# Antibody Fv variants against a KilA-N domain-containing protein

Target, a KilA-N domain-containing protein from Enterobacteriaceae: MTQFQLALIAKEVDGEVIHLRTKDGYINATAMCKSAGKLLADYTRLKTTQDFFDELSRDMGIPISELIQSFKGGRAENQGTWVHPDIAINLAQWLSPKFAVQVSRWVREWMSG

Starting Fv, with heavy (HC) and light (LC) chains each numbered sequentially: VH: QVQLQESGAELMKPGASVKLSCKTSGYTFTDSFIEWLKQRPGHGLEWVGEISPKKGRTKYNEKFKGRATFTADTSSNMAYMQLSSLTTEDSAIYYCARRRPKFGSALDYWGQGTSVTVSS VL: DIVMTQSPSSLSVSAGEKVTLSCKSSQSKPDDDLGSRFLAWYQQKPGQAPKLLIYGASTRYSGVPDRFTGSGSGTDFTLTISSVQAEDLAVYYCQNLNWGSLTFGAGTKLELK

Modelled complex:
């Protein structure tokens, strides 16, 4: 994920820094939700979110349990729920209707091509 | 119909290697994961690990890491487990099972099991 | 490192009785934020491979009779058989998924008097 893409996500979830994991590019979804004043569990329990996870897992050949990784213990910087970048973008749309509108417009412009 | 057909029983000596096969049919092989499981009498079910045929990604139970190797052949819809350095504690029934993303953790179809006996 | 504890280890009941099997997870919070989604129950009859009964803690798999009901959340899960029949003689396993690793309970053996 580029610095531009990270800055756009941070702006739309009212966050200053998106917590990116250097080894694989995973993003701290717990931190994203805290920045937006929302709970990650409210996103993950939605049927539409679970359907998105199932399709992403099927498409990528990666189990959901590896696309979403929760850490409760250990070092503080590693704690929270870390998600694949595609999940982070979907989460950002749930966190920010403004971002969801922007994503929809980007997709429409790309399809007009 | 979805089917997972496992290879026949194996009689092995300690120190040898065994390769078990799991032939799948009735579904798109690359849309699911294959889990390998071990069951000794009186010991219940133990997860050996999994393979994603789509990308060839593997994950192993630490107990078996270094001894178990999973492969998949998407042209023949075959999954394989090789287990090396066999001991009598490896005597068990080994299952392959399908895990679909939409069923979360659940294994909806199972092979019939392959009996592996390790004795001197 | 989740341990799944099943109780009782065995029980003997008469046909028509209601039984409740317990499955407890050793973790107060699973690695995955998907709630009960990663809890499954299996039935294994003598000489056969296990068969899926319940997934997502409470959803019956196709073809499973209505007498089988899964419930629970968090760390405590139950399988209830409302009226035990002769064909229900089996070992019942619960199973969880934690960070890509599958963990099974030791099983509950159901016997008929």
């Amino acid at each position: 994920m580029t610095q531009f893409q990270l800055a756009l996500i941070a702006k739309e979830v009212d966050g200053e820094v998106i917590h990116l994991r250097t080894k694989d590019g995973y993003i701290n979804a717990t931190a994203m939700c805290k920045s937006a004043g929302k709970l990650l569990a409210d996103y993950t329990r939605l049927k539409t979110t679970q359907d998105f996870f199932d399709e992403l897992s099927r498409d990528m050949g990666i189990p959901i349990s590896e696309l979403i990784q929760s850490f409760k213990g250990g070092r503080a910087e590693n704690q929270g729920t870390w998600v694949h970048p595609d999940i982070a973008i979907n989460l950002a749309q749930w966190l920010s209707p403004k971002f969801a509108v922007q994503v929809s417009r980007w997709v429409r412009e790309w399809m007009s091509g | 119909q979805v089917q997972l057909q496992e290879s026949g029983a194996e009689l092995m000596k300690p120190g040898a290697s065994v390769k078990l096969s799991c032939k799948t049919s009735g579904y798109t092989f690359t849309d699911s994961f294959i889990e390998w499981l071990k069951q000794r009498p009186g010991h219940g079910l133990e997860w050996v690990g999994e393979i994603s045929p789509k990308k060839g990604r593997t994950k192993y139970n630490e107990k078996f890491k270094g001894r178990a190797t999973f492969t998949a052949d998407t042209s023949s819809n075959m999954a394989y487990m090789q287990l090396s350095s066999l001991t009598t504690e490896d005597s068990a029934i080994y299952y392959c099972a399908r895990r679909r993303p939409k069923f979360g953790s659940a294994l909806d179809y199972w092979g019939q099991g392959t009996s592996v006996t390790v004795s001197s | 490192d989740i341990v799944m504890t099943q109780s009782p280890s065995s029980l003997s009941v008469s046909a028509g009785e209601k039984v409740t099997l317990s499955c407890k997870s050793s973790q107060s919070k699973p690695d995955d934020d998907l709630g009960s989604r990663f809890l499954a129950w299996y039935q294994q009859k003598p000489g056969q491979a296990p068969k899926l009964l319940i997934y997502g803690a409470s959803t019956r798999y196709s073809g499973v009779p209505d007498r089988f009901t899964g419930s629970g959340s968090g760390t405590d899960f139950t399988l209830t058989i409302s009226s035990v029949q002769a064909e229900d003689l089996a070992v019942y396993y619960c199973q969880n998924l934690n960070w890509g690793s599958l963990t099974f309970g030791a099983g509950t053996k159901l016997e008929l008097k």

All structures here, and every gain, loss or lack of change in binding, are computed rather than measured.

(1) HC F33→I and E50→N with LC S28→W and D33→Q are predicted to weaken binding relative to the starting Fv, which remains the template. In the template, the HC F33 ring lies against target G61, I62 and P63, and LC S28 hydrogen-bonds to target K72. Losing either contact could matter, but the variant has no reliable pose in which to check.

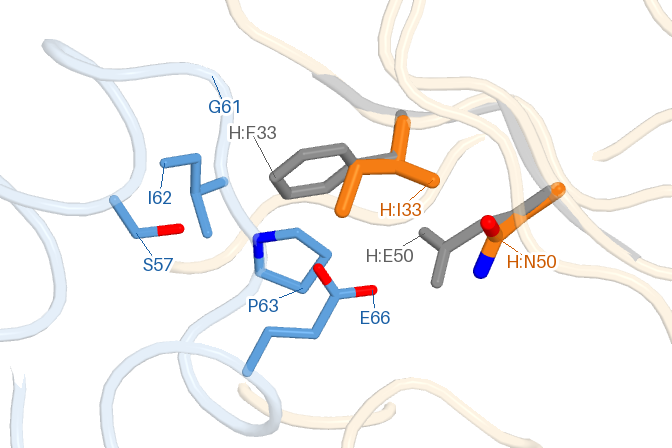
HC F33→I and E50→N overlaid on the template pose near target G61, I62, P63 and E66, with old side chains gray, new ones orange and target residues blue. Dashes in these pictures mark polar contacts in a single prediction; the text follows the consensus of the predictions, so the two can differ.

(2) HC E50→F leaves predicted binding about the same and is not adopted. This CDR-H2 glutamate sits close to the like charge of target E66. Phenylalanine removes that charge to no evident benefit, and its placement is uncertain.

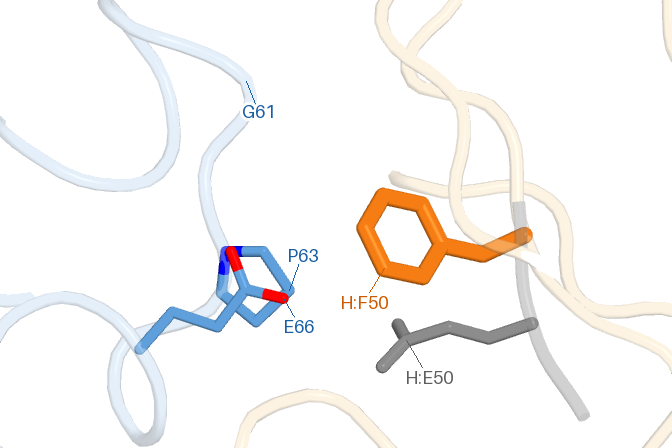
HC E50→F with target G61, P63 and E66.

(3) With HC K59→R and LC D31→V, R37→M and F38→L, predicted binding is weaker. LC R37 forms a salt bridge with target D54 that methionine cannot make, while the other original residues contact the target lightly or not steadily. Without a dependable pose, the cause is unresolved.

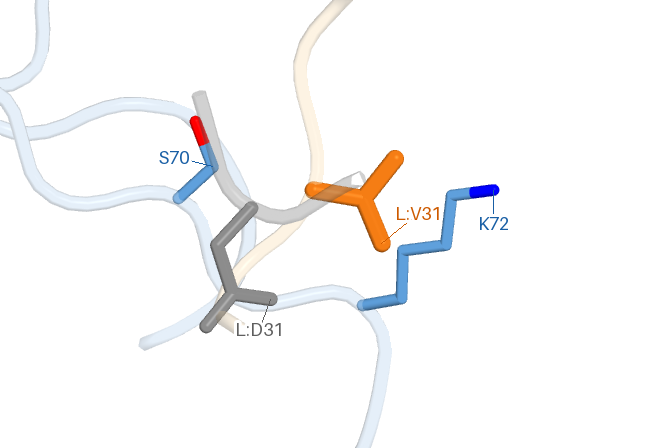
LC D31→V with target S70 and K72.

(4) The CDR-H2 charge swap HC E50→R and R57→D ranks worse. In the template, HC R57 rests against target I62 and pairs with target E66. Aspartate is shorter and would probably repel E66, which the new arginine may not offset, although no trustworthy pose confirms this.

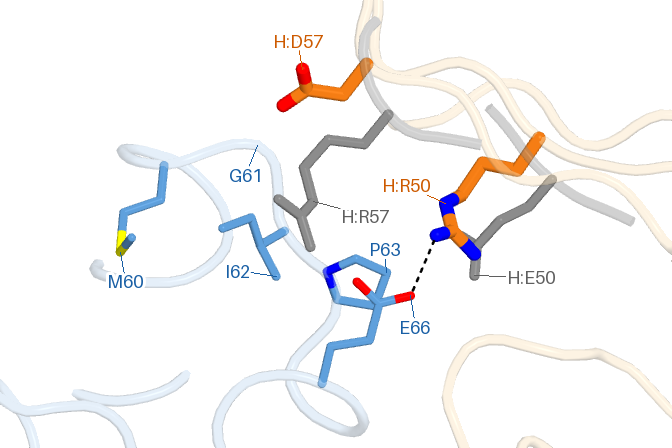
HC E50→R and R57→D with target I62, P63 and E66.

(5) HC F33→L and K55→Y with LC S28→L and D32→Y are predicted to weaken binding. The mutations remove the aromatic ring over target G61–P63, the lysine beside target M60 and the serine that hydrogen-bonds to target K72. The variant cannot be placed reliably, so their separate effects are unknown.

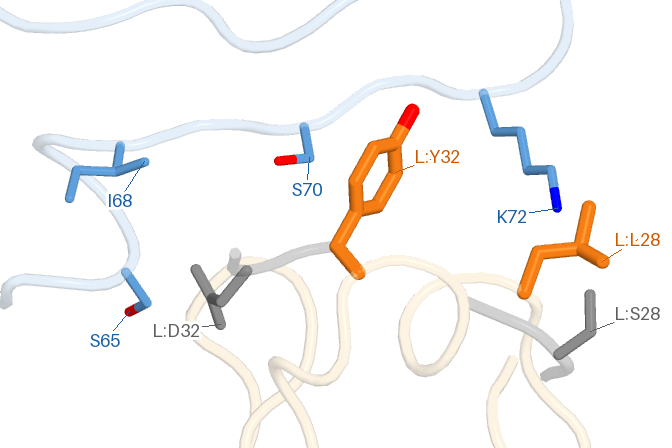
LC S28→L and D32→Y overlaid on the template pose near target S65, I68, S70 and K72.

(6) LC N98→Y is predicted to strengthen binding and becomes the template. Neither side chain makes a steady target contact from this CDR-L3 position. Elsewhere, LC D33 gains a salt bridge with target R45 and LC R37 a hydrogen bond to target Q50. The tyrosine may therefore act indirectly, by influencing how CDR-L1 sits.

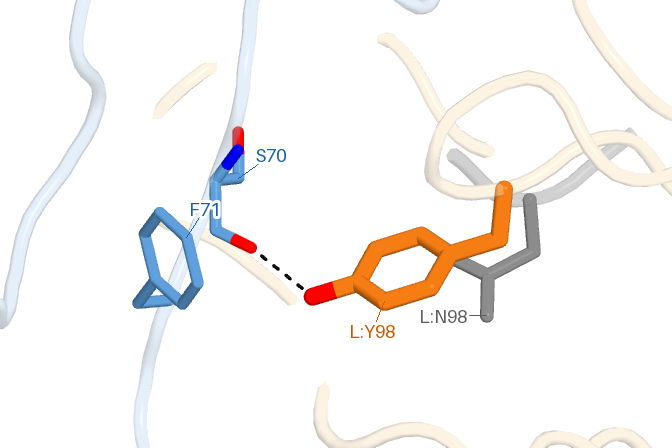
LC N98→Y with target S70 and F71.

(7) Combining HC F33→Q, R57→Q and P101→T with LC W99→M ranks far worse. All four original residues touch the target: HC F33 at G61–P63, HC R57 at I62 and E66, HC P101 at D54, S57 and R58, and LC W99 at Q69 and F71. No reliable pose emerges, but giving up so much ring surface along with a salt bridge plausibly explains the drop.

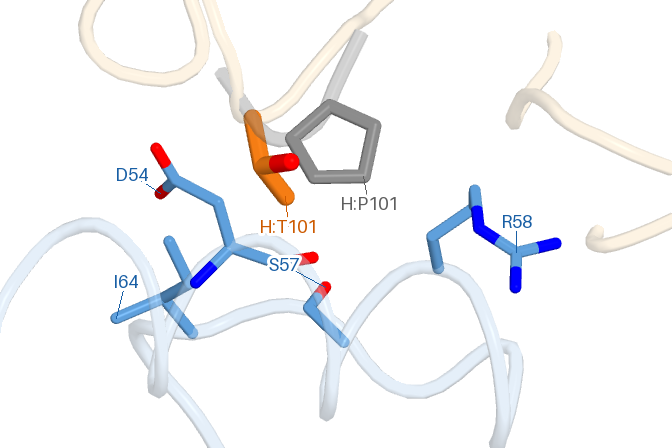
HC P101→T overlaid on the template pose near target D54, S57, R58 and I64.

(8) For LC L97→H with W99→Y, predicted binding is much stronger, and both mutations enter the template. At LC 97, side-by-side packing with target S65 gives way to a hydrogen bond from the binder backbone. LC Y99 keeps the tryptophan's contacts with target Q69 and F71 and adds a hydrogen bond to the target S70 backbone, so a smaller aromatic with a hydroxyl appears to suit this edge. HC K59 gains a salt bridge with target E66, although CDR-H2 loses hydrogen bonds to the target D59 and G61 backbones. Neither mutation can be credited alone.

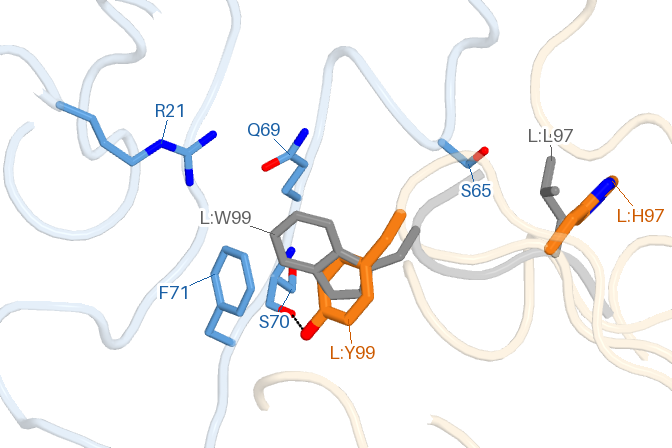
LC L97→H and W99→Y with target S65, Q69, S70 and F71.

(9) HC K59→Y with P101→A is predicted to weaken binding greatly, and the template stands. The pose shifts: HC Y59 lies against target R58 instead of pairing with E66, and HC A101 moves from target S57 and R58 to I62. HC R57 also loses target I62. The lysine's charge and the proline's rigidity may both help hold the original orientation.

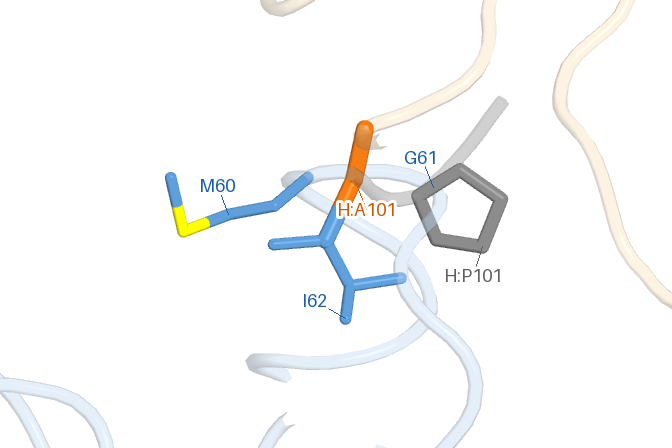
HC P101→A near target M60, G61 and I62, with the template overlaid on the new pose.

(10) LC D32→E ranks worse. The aspartate only grazes target L40 and T81, and the longer glutamate makes no steady contact. LC D33 gains a salt bridge with target R45, but LC H97 and Y99 lose their hydrogen bonds to target S65 and S70. The extra methylene may unsettle the neighboring loop.

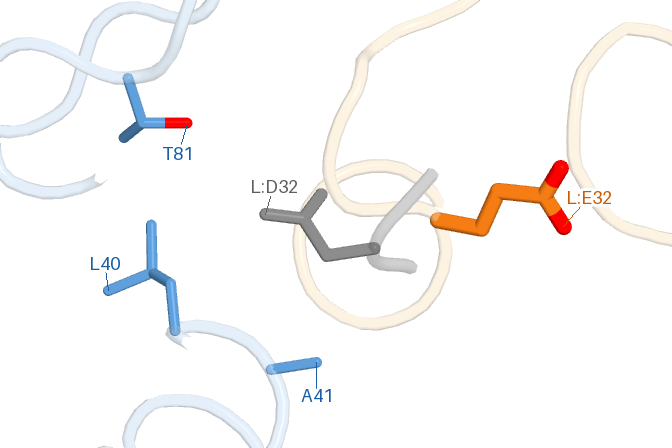
LC D32→E with target L40, A41 and T81.

(11) With HC K59→L and LC F38→W, predicted binding is much weaker. Leucine cannot keep the salt bridge to target E66, and tryptophan may be too bulky where LC F38 meets target I64 and S65. Both explanations are tentative, as the pose is poorly defined.

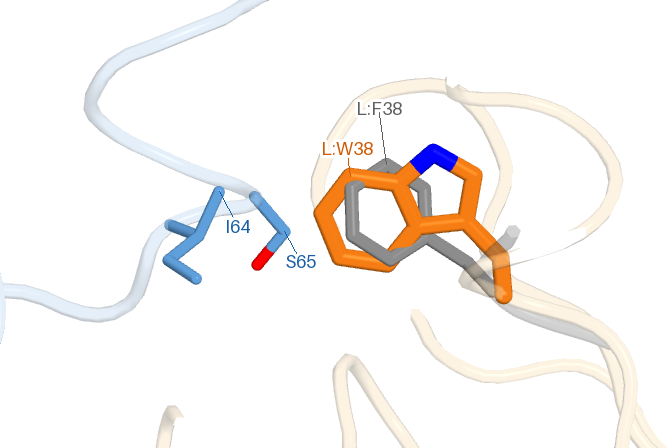
LC F38→W with target I64 and S65.

(12) LC P30→Y, D32→E, R37→M and S101→P together rank better, and all four are carried forward. LC 30 loses its contact with target S70, LC E32 only brushes target A41 and K72, and LC M37 and P101 make no steady contact. The gains lie in CDR-H2, where HC S52 regains its hydrogen bond to the target G61 backbone, and HC K54 and K59 settle against target R58 and E66, respectively. Meanwhile, LC Y99 loses its bond to the target S70 backbone. A change in loop shape is possible, but the contacts do not clearly explain the result. Since LC D32→E ranks worse alone, it is either tolerated or behaves differently here.

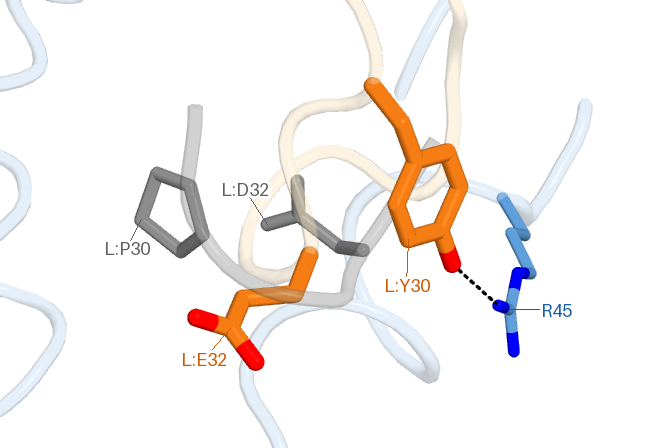
LC P30→Y and D32→E near target R45, with the template overlaid on the new pose.

(13) HC D31→R with F33→Y is predicted to weaken binding sharply. The CDR-H1 salt bridge to target R58 becomes a meeting of two positive charges, and HC K54 loses its contacts with R58. HC Y33 still covers target G61–P63 and adds hydrogen bonds to target S57 and the I62 backbone. Charge reversal is thus the likelier cause, though the tyrosine is not tested separately.

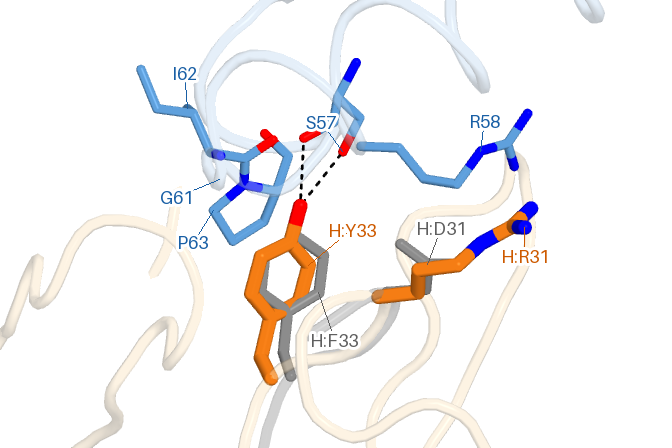
HC D31→R and F33→Y with target S57, R58, G61, I62 and P63.

(14) The variant with HC D31→Y and P101→I and LC D33→E and Y98→R ranks far worse. HC Y31 touches target R58 but cannot form the salt bridge, while HC I101 keeps the proline's partners. LC E33 retains hydrogen bonds to target T30, T44 and T81 but loses the backbone-to-backbone bond with target A41, suggesting that the shorter acid fits better. LC R98 bonds to the target S70 backbone, giving up the tyrosine's contact with target S65 and its hydrogen bond to the I68 backbone. Any of these losses may contribute.

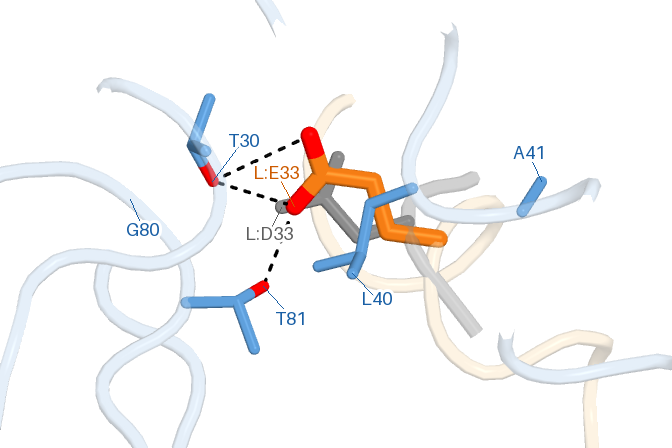
LC D33→E with target T30, L40, A41 and T81.

(15) Predicted binding is much weaker for HC F33→I, E50→Q and F103→L with LC Y99→D. HC I33 reaches only P63 of the target G61–P63 loop, and HC L103 in CDR-H3 keeps target Q50 and I64 but loses F53. HC Q50 is left with only glancing contacts, and LC D99 with no steady ones. The aliphatic side chains seem to cover less surface than the rings they replace.

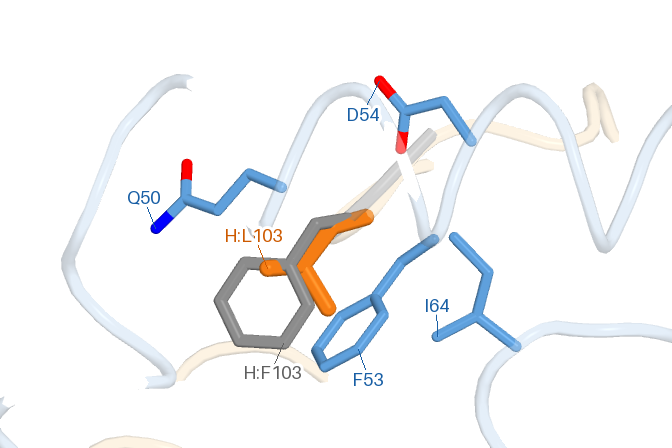
HC F103→L with target Q50, F53, D54 and I64.

(16) HC F103→Q with LC D33→M ranks far worse. HC Q103 keeps the hydrogen bond from its backbone to target D54 but loses the ring's packing against target Q50, F53 and I64. LC M33 abandons the hydrogen bonds to target T30, A41, T44 and T81 and lies against target R45 instead. New contacts from LC Y30 to target F71 and Q79 apparently do not compensate.

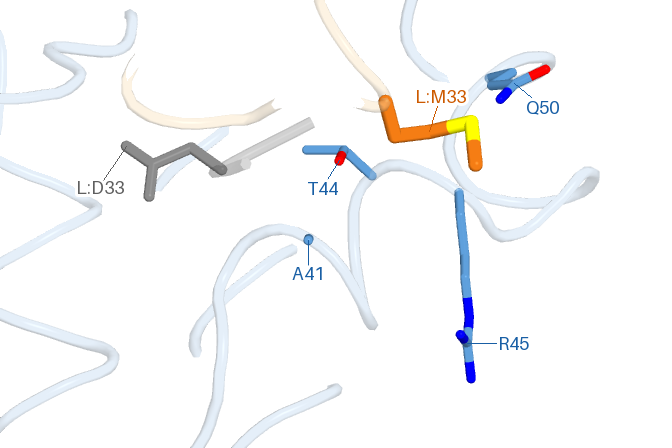
HC F103→Q and LC D33→M are combined here, and the view shows LC D33→M near target A41, T44, R45 and Q50, with the template overlaid on the new pose.

The best design is variant 12, which has a well-defined modelled interface and much stronger predicted binding than the starting Fv. It carries LC P30→Y, D32→E, R37→M, L97→H, W99→Y, N98→Y and S101→P, with the HC unchanged.

Final Fv: VH: QVQLQESGAELMKPGASVKLSCKTSGYTFTDSFIEWLKQRPGHGLEWVGEISPKKGRTKYNEKFKGRATFTADTSSNMAYMQLSSLTTEDSAIYYCARRRPKFGSALDYWGQGTSVTVSS VL: DIVMTQSPSSLSVSAGEKVTLSCKSSQSKYDEDLGSMFLAWYQQKPGQAPKLLIYGASTRYSGVPDRFTGSGSGTDFTLTISSVQAEDLAVYYCQNHYYGPLTFGAGTKLELK

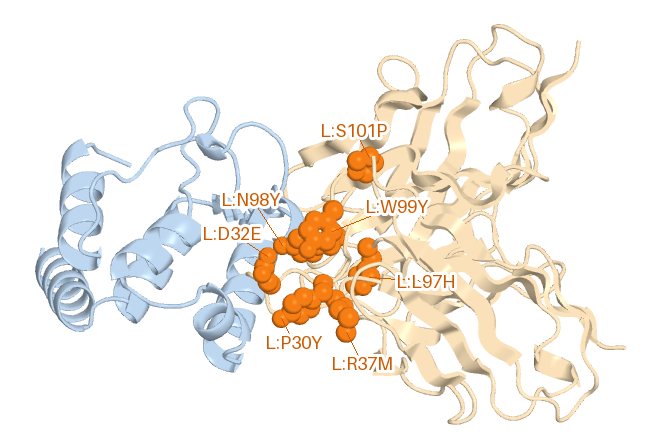
The final complex, with the target pale blue, the Fv pale orange and side chains that differ from the start as orange spheres.

The predictions favor aromatic rings on two target patches, HC F33 over G61–P63 and HC F103 against Q50, F53 and I64, with HC P101 beside target S57 and R58. They also favor complementary charges: an acid at HC 31 for target R58, and bases at HC 57 and 59 for target E66. On the LC, they favor a short acid at position 33, which hydrogen-bonds to target T30 and T81 while its backbone engages A41 and T44. Tyrosine suits LC 98, where it ends up against target S65 and bonded to the I68 backbone. The LC H97 and Y99 pair is also favored, although neither makes a prominent contact in the final model.

The changes to avoid are trading those phenylalanines for aliphatic or amide side chains, removing or reversing the paired charges, and lengthening or neutralizing LC D33. Most of this evidence comes from combined mutations, so it supports the overall pattern more firmly than any single position.